# Side-chain swaps in a nanobody against a DUF4440 protein

The starting design was a 113-residue nanobody (VHH) modelled against a DUF4440 domain-containing protein from Burkholderiaceae. Structures and binding outcomes here were all computed, and none was tested by experiment. Numbering runs sequentially along each chain, without an antibody scheme.

Target sequence: MQEDFQQAVEAIERVRCEATLGDDWTTLAQIFSNELAFVHSTGYVHDKIGYLDFLRTRVKTLRISRPASPTCKIMRGGVLVFGPIDQQMERRADAGIVNVSGWTTQLWTRNDNAWKLIHQQSTRRSE

Starting nanobody: DVQLQASGGGSVQAGGSLRLSCVASQNIYNMIVVGWYRQVPGSQRERVALIINGGPVYAGSVEGRFTISRDNAKNSIYLQMNNLKPEDSAVYYCRAGGSKVYWGQGTQVTVSS

Structure prediction before any mutation:
């Protein structure tokens, strides 16, 4: 039961990273809750539509990986996922390269066997 | 470990149809992500179709022409490919899994003009 939830969320998080890298907006829209709050390491906050628009129009993700397996905590209302993430992005406006080493805290909820990302909090890792 | 056996590839003229099958060595009821990818030599493997959270997601280039399905009783994943185009020529790989990702060995699809 708990192992099944962890395996499911890990599978979908892997697909989220792949879809971000591949500009797969349709898959991302299936993963994101309509109640998504996405907090960037810069302090900007997007809802689902805003974050998809940001990925489509403002940056191209060149690399995204998790350098270590995230920890998962199973809770009554969902799954908390915490771990490191590395990203390289290109700004679409000027082709500038941005590298981010960060921590992510994610909350995933489940409705009728559908796991949705409802919150992602990103914080820059210290040097 | 789960082993995936892909089949159903072959050569067909443009406008034709093929049905790919992928049989898993174990029960796949709990595998929330299953699907098909394809790869042309020199390119990265790309998503063709996934069943994720119980619903299908398709690449834009195949939507309306391809249909993914799964049969949990037969531990199988299918891809019905209609109105095939030369651009669909690739090696098709099935995928299944959770924390671990399992890949089939691939099946070649070749569509000639």
């Amino acid at each position: 039961m708990q192992e099944d939830f962890q395996q499911a969320v890990e599978a979908i998080e892997r697909v989220r990273c792949e879809a971000t890298l591949g500009d797969d907006w349709t898959t991302l829209a299936q993963i994101f809750s309509n109640e998504l709050a996405f907090v960037h390491s810069t302090g900007y906050v997007h809802d689902k539509i805003g974050y998809l628009d940001f990925l489509r129009t403002r940056v191209k993700t060149l690399r995204i990986s998790r350098p270590a397996s995230p920890t998962c905590k199973i809770m009554r209302g969902g799954v908390l996922v915490f771990g490191p993430i590395d990203q390289q992005m290109e700004r679409r406006a000027d082709a500038g390269i941005v590298n981010v080493s960060g921590w992510t805290t994610q909350l995933w909820t489940r409705n009728d066997n559908a796991w949705k990302l409802i919150h992602q909090q990103s914080t820059r890792r210290s040097e | 470990d789960v082993q995936l056996q892909a089949s159903g590839g072959g050569s067909v003229q443009a406008g034709g149809s093929l049905r790919l099958s992928c049989v898993a060595s174990q029960n796949i009821y709990n595998m929330i992500v299953v699907g098909w990818y394809r790869q042309v030599p020199g390119s990265q493997r790309e998503r063709v179709a996934l069943i994720i959270n119980g619903g299908p997601v398709y690449a834009g280039s195949v939507e309306g022409r391809f249909t993914i399905s799964r049969d949990n009783a037969k531990n199988s994943i299918y891809l019905q490919m209609n109105n095939l185009k030369p651009e669909d020529s690739a090696v098709y790989y099935c995928r299944a899994g959770g924390s671990k990702v399992y890949w089939g060995q691939g099946t070649q699809v070749t569509v000639s003009s």

The nanobody sat on a mostly helical surface. In CDR1, I32 and V33 covered target A8, A11, I12 and V15. In CDR2, I52 and V57 lay against target I12, V15, T26, T27, Q30 and I31, while N53 reached a target strand at A114 and W115. CDR3 gathered around target E10, R14 and E18. From the framework, Y37 hydrogen-bonded to target E18, and R47 met target D24 and T27.

Each design was made from, and compared with, the best so far, called the parent sequence.

## 1. Positions 33 and 99

The swaps were V to S at position 33 and S to G at position 99. V33 had rested on target A11 and V15, and S99 had hydrogen-bonded to target E10 and R14. The design scored far below the parent sequence, with no reliable placement on the target. Lost nonpolar contact or a more flexible CDR3 could have been responsible.

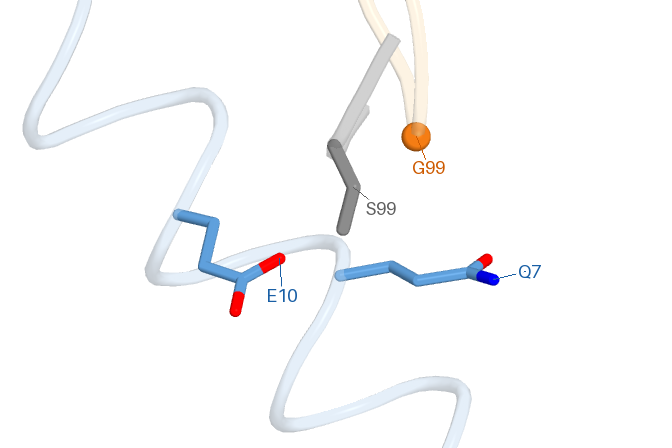
The S to G swap at position 99 near target Q7 and E10, with the old side chain gray, the new one orange and target residues blue. Each close-up shows one of several predicted models, with close polar atoms joined by dashes; a bond that most other predictions lack is treated as absent in the text.

## 2. Position 33

V to N at position 33 replaced the side chain covering target A11 and V15. Predicted binding was greatly reduced, and the pose became uncertain. A polar amide probably suited this patch poorly, since nonpolar side chains offer it no hydrogen-bond partners.

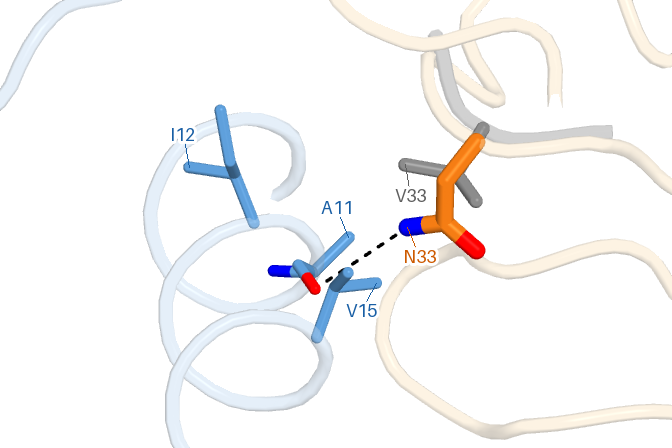
V to N at position 33, with target A11, I12 and V15.

## 3. Positions 30 and 32

This design combined N to E at position 30 with I to W at position 32. N30 had grazed target D4, and I32 had lain against target A8 and I12. Predicted binding was essentially unchanged, and neither swap was kept. W32 contacted target A8, R110 and W115, but E30 brought negative charge near target D4, and binder S99 lost its bond to target E10. Gains and costs may have cancelled.

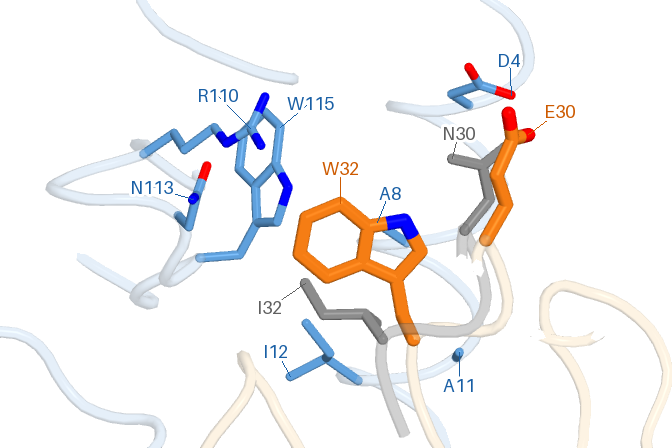
N to E at position 30 and I to W at position 32, with target residues including D4, A8, R110 and W115.

## 4. Position 95

R to G at position 95 removed an arginine that formed a salt bridge with target E18 while sitting near the like-charged target R14. The result was far inferior by the score and had no dependable pose. The salt bridge likely outweighed the repulsion, though glycine may also have loosened the base of CDR3.

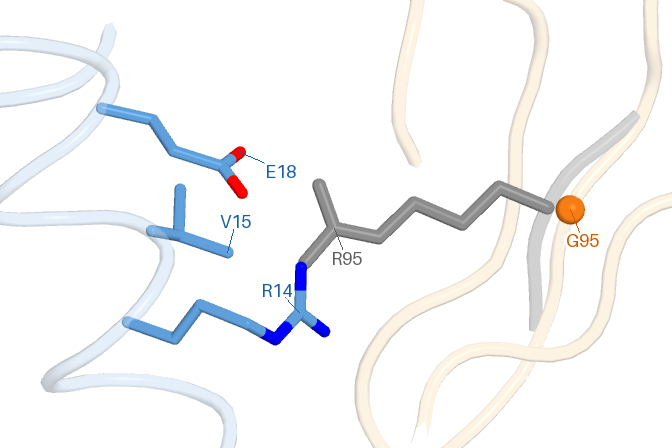
R to G at position 95, with target R14, V15 and E18.

## 5. Positions 33 and 52

V to I at position 33 came with I to F at position 52. The old residues shared target V15, with V33 also touching target A11, and I52 target I12 and I31. This pair scored far below the parent sequence and could not be placed confidently. Both swaps added bulk over one patch, so crowding was plausible, but neither could be blamed individually.

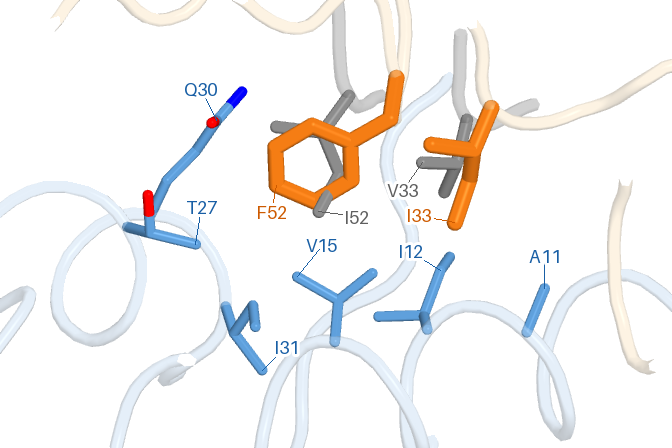
V to I at position 33 and I to F at position 52, with target residues including A11, I12, V15 and I31.

## 6. Position 52

I to V at position 52 shortened the side chain resting on target I12, V15 and I31. Predicted binding was reduced. V52 made a backbone hydrogen bond to target Q30 but lacked the old packing, and binder R47 lost its bond to target T27. Valine was probably too short to fill the space.

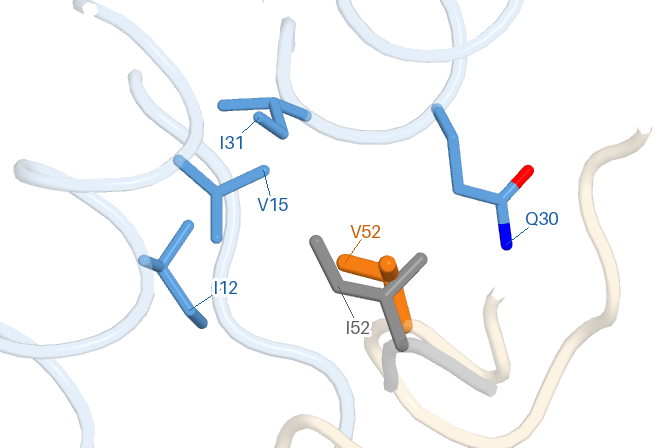
I to V at position 52, with target I12, V15, Q30 and I31.

## 7. Positions 53 and 99

The swaps were N to V at position 53 and S to T at position 99. N53 had lain on target A114 and W115, hydrogen-bonding to the latter's backbone, while S99 bonded to target E10 and R14. By the score this design was far inferior, and its pose was unresolved. Valine's side chain cannot hydrogen-bond to the strand, a possible cause that could not be separated from the threonine's effect.

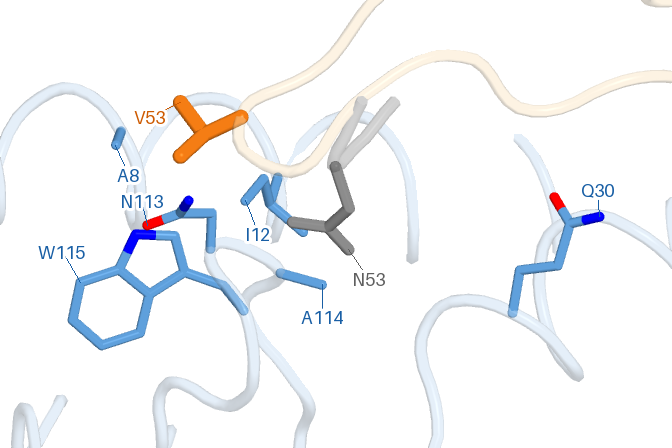
N to V at position 53, with target residues including N113, A114 and W115.

## 8. Position 30

N to G at position 30 removed a side chain that only brushed target D4. The design scored about level with the parent sequence and was not kept. G30 had no lasting target contact, suggesting that the asparagine had contributed little.

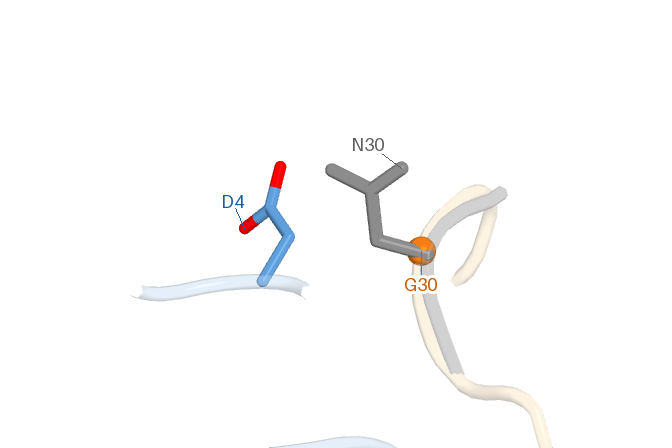
N to G at position 30, with target D4.

## 9. Position 33

V to Y at position 33 put an aromatic ring where valine had met target A11 and V15. Predicted binding was about the same, so the parent sequence stayed. Y33 covered the same residues. Binder I32 gained target A11 and binder N53 bonded to target Q30, while S99 lost its hydrogen bonds and R95 no longer sat close to target R14. Nonpolar contact thus seemed to matter more than small size here.

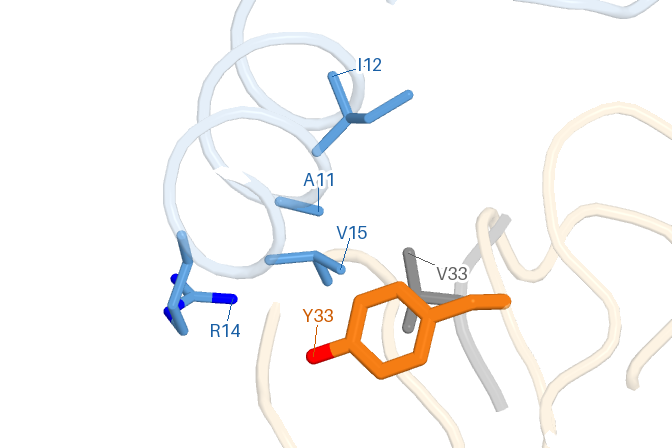
V to Y at position 33, with target A11, I12, R14 and V15.

## 10. Position 57

V to H at position 57 changed a residue nestled against target T26, T27 and Q30. The design scored far below the parent sequence, and no trustworthy pose emerged. The larger, more polar ring may have fitted badly against this helix.

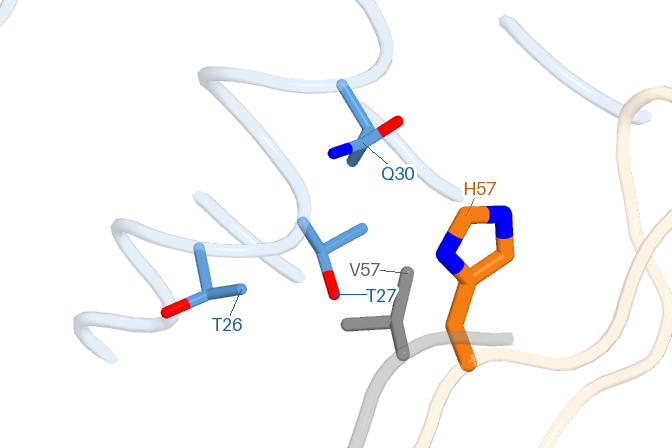
V to H at position 57, with target T26, T27 and Q30.

## 11. Position 55

G to E at position 55 added a side chain to a CDR2 residue with no consistent target contact. Predicted binding was greatly improved, and this became the parent sequence. E55 hydrogen-bonded through its backbone to target Q30. Binder V33 gained target I12, while binder I52 lost target V15 and I31. With no salt bridge involved, replacing glycine may have helped by steadying the loop.

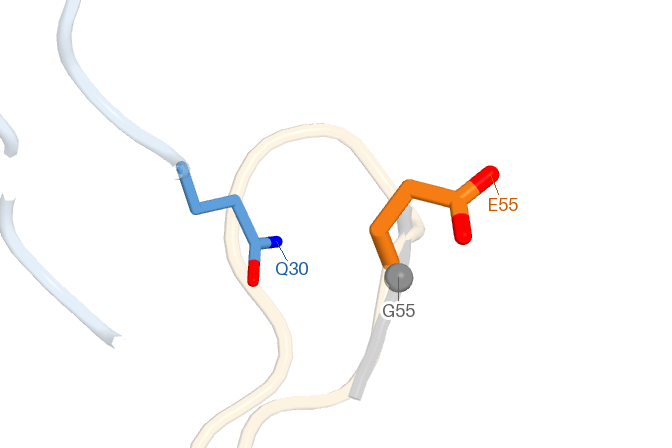
G to E at position 55, with target Q30.

## 12. Position 98

G to N at position 98 altered a CDR3 residue that skimmed target Q7, E10, A11 and R14. Predicted binding was effectively unchanged, and the swap was dropped. N98 lay against target Q7 and A11 and made a backbone hydrogen bond to target R14, but binder V33 lost target I12, perhaps offsetting the gain.

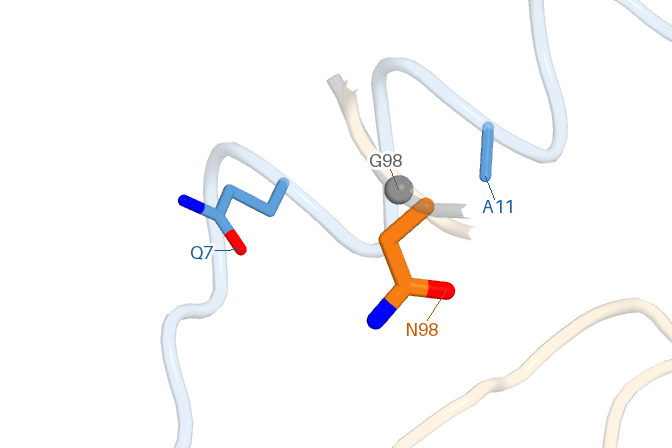
G to N at position 98, with target Q7 and A11.

## 13. Positions 57 and 99

V to T at position 57 accompanied S to Y at position 99. In the parent sequence, V57 touched target T26, and S99 bonded to target E10 and R14. The combination was far inferior by the score, with no credible pose. Either added polarity at 57 or bulk at 99 could have disrupted the fit.

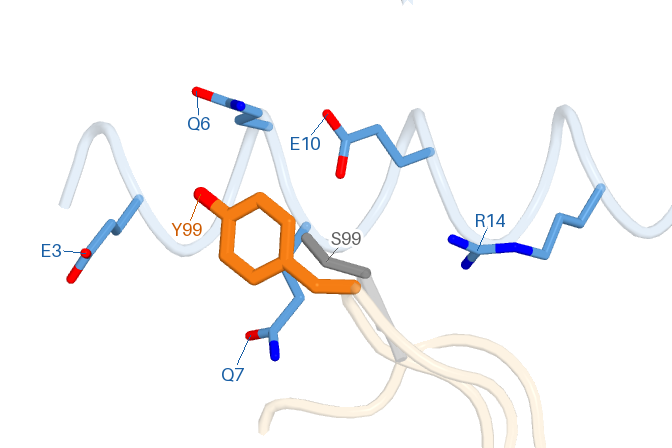
S to Y at position 99, with target E3, Q6, Q7, E10 and R14.

## 14. Positions 29 and 54

This design carried Y to S at position 29 and G to Q at position 54, where neither old residue had held a target contact. It scored above the parent sequence, and both swaps were carried forward. S29 still made no regular contact, and Q54 only grazed target N113. The contacts did not explain the gain or show which swap produced it.

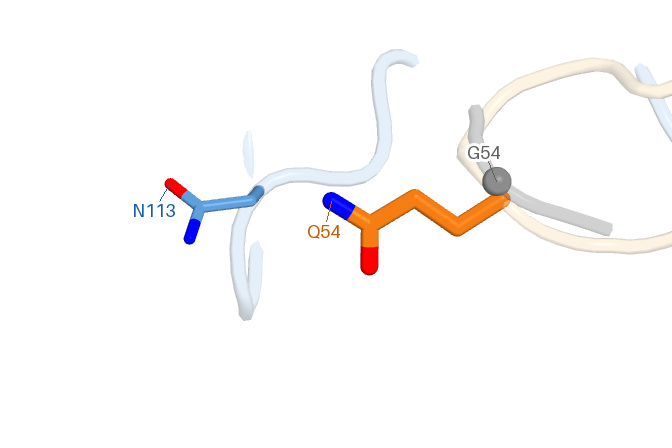
G to Q at position 54, with target N113.

## 15. Position 98

G to L at position 98 placed a nonpolar side chain where glycine had lightly touched target Q7, E10, A11 and R14. Predicted binding was reduced. L98 met target Q7 and made a backbone hydrogen bond to target R14, but binder I52 lost a backbone bond to target Q30. Leucine may have suited this largely polar spot less well than asparagine had.

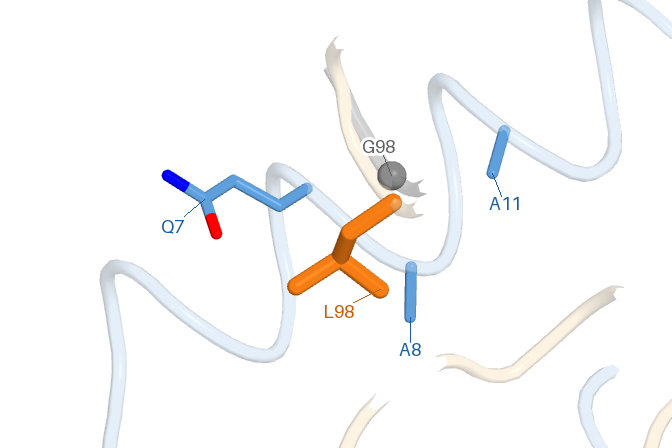
G to L at position 98, with target Q7, A8 and A11.

## 16. Position 97

G to D at position 97 changed a residue in faint contact with target A11. The design was superior by the score and became the parent sequence. D97 settled against target A11 and formed a salt bridge with target R14, while binder S99 lost both its hydrogen bonds. The carboxylate likely helped by balancing the positive charge of target R14 and nearby binder R95.

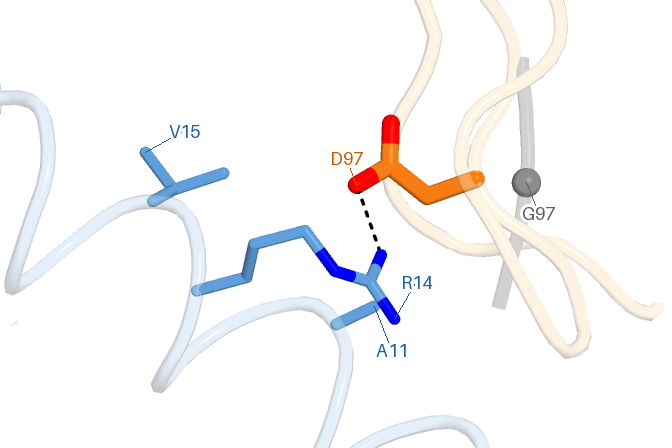
G to D at position 97, with target A11, R14 and V15.

## 17. Position 100

K to N at position 100 removed a positive charge in slight contact with target R14. The design scored about the same as the parent sequence, which was retained. N100 remained just as peripheral, probably explaining the small effect. Elsewhere, binder I32 gained target W115 and binder V33 lost target V15.

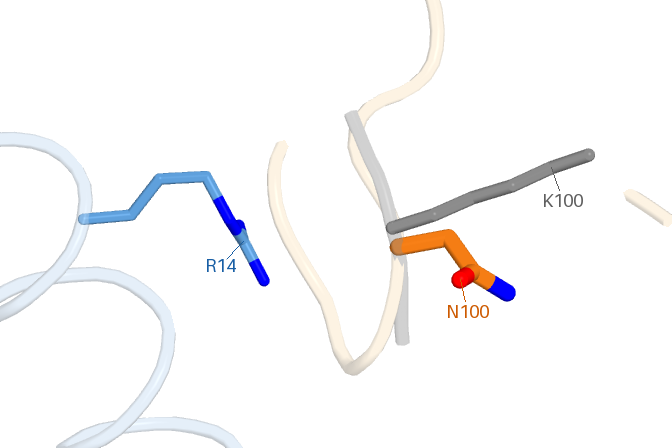
K to N at position 100, with target R14.

## 18. Positions 52 and 56

The swaps were I to N at position 52 and P to N at position 56. I52 had rested on target I12, and P56 had brushed target Q30. Predicted binding was greatly reduced, leaving no reliable pose. Lost nonpolar packing, lost proline rigidity or both could have been the cause.

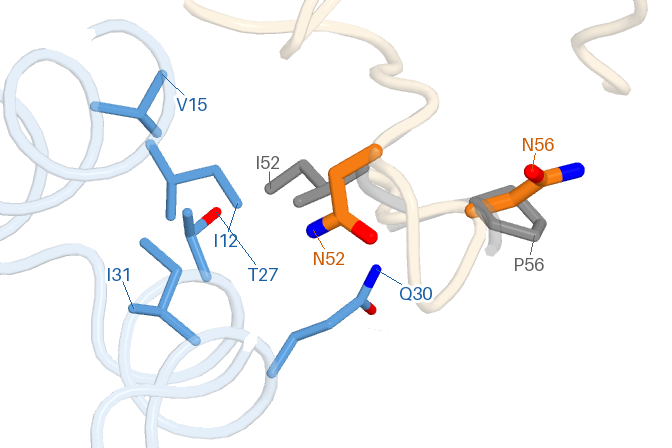
I to N at position 52 and P to N at position 56, laid onto the earlier design's pose, with target I12, V15, T27, Q30 and I31.

## The final design and what this target wants

Design 16 was the best overall, with a confidently predicted interface, and it scored far above the start. It carried S29, Q54, E55 and D97.

Final nanobody: DVQLQASGGGSVQAGGSLRLSCVASQNISNMIVVGWYRQVPGSQRERVALIINQEPVYAGSVEGRFTISRDNAKNSIYLQMNNLKPEDSAVYYCRADGSKVYWGQGTQVTVSS

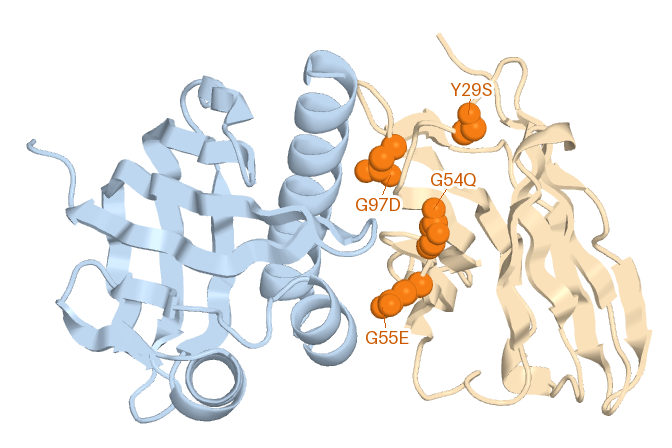
The final complex, with the target pale blue, the binder pale orange and side chains differing from the start as orange spheres.

The predictions favored nonpolar cover for target A8, A11, I12 and V15, supplied by binder I32, V33 and I52. Position 33 accepted valine or tyrosine but not asparagine, and position 52 preferred isoleucine to valine. Binder V57 against target T26 was favored over histidine.

Around that patch, the predictions favored complementary charges: binder R95 for target E18 and binder D97 for target R14. Binder R47 kept its salt bridge to target D24, and binder N53 its bond to the target W115 backbone, though neither was tested alone. The largest predicted gain came from glutamate in place of glycine at binder position 55, whose backbone bonded to target Q30.

Binder positions 30 and 100 appeared to matter little, and the hydrogen bonds of binder S99 seemed dispensable, although every paired swap involving it scored far lower. The predictions argued against adding polarity over the nonpolar patch, shortening binder I52, removing binder R95 or placing leucine at binder position 98.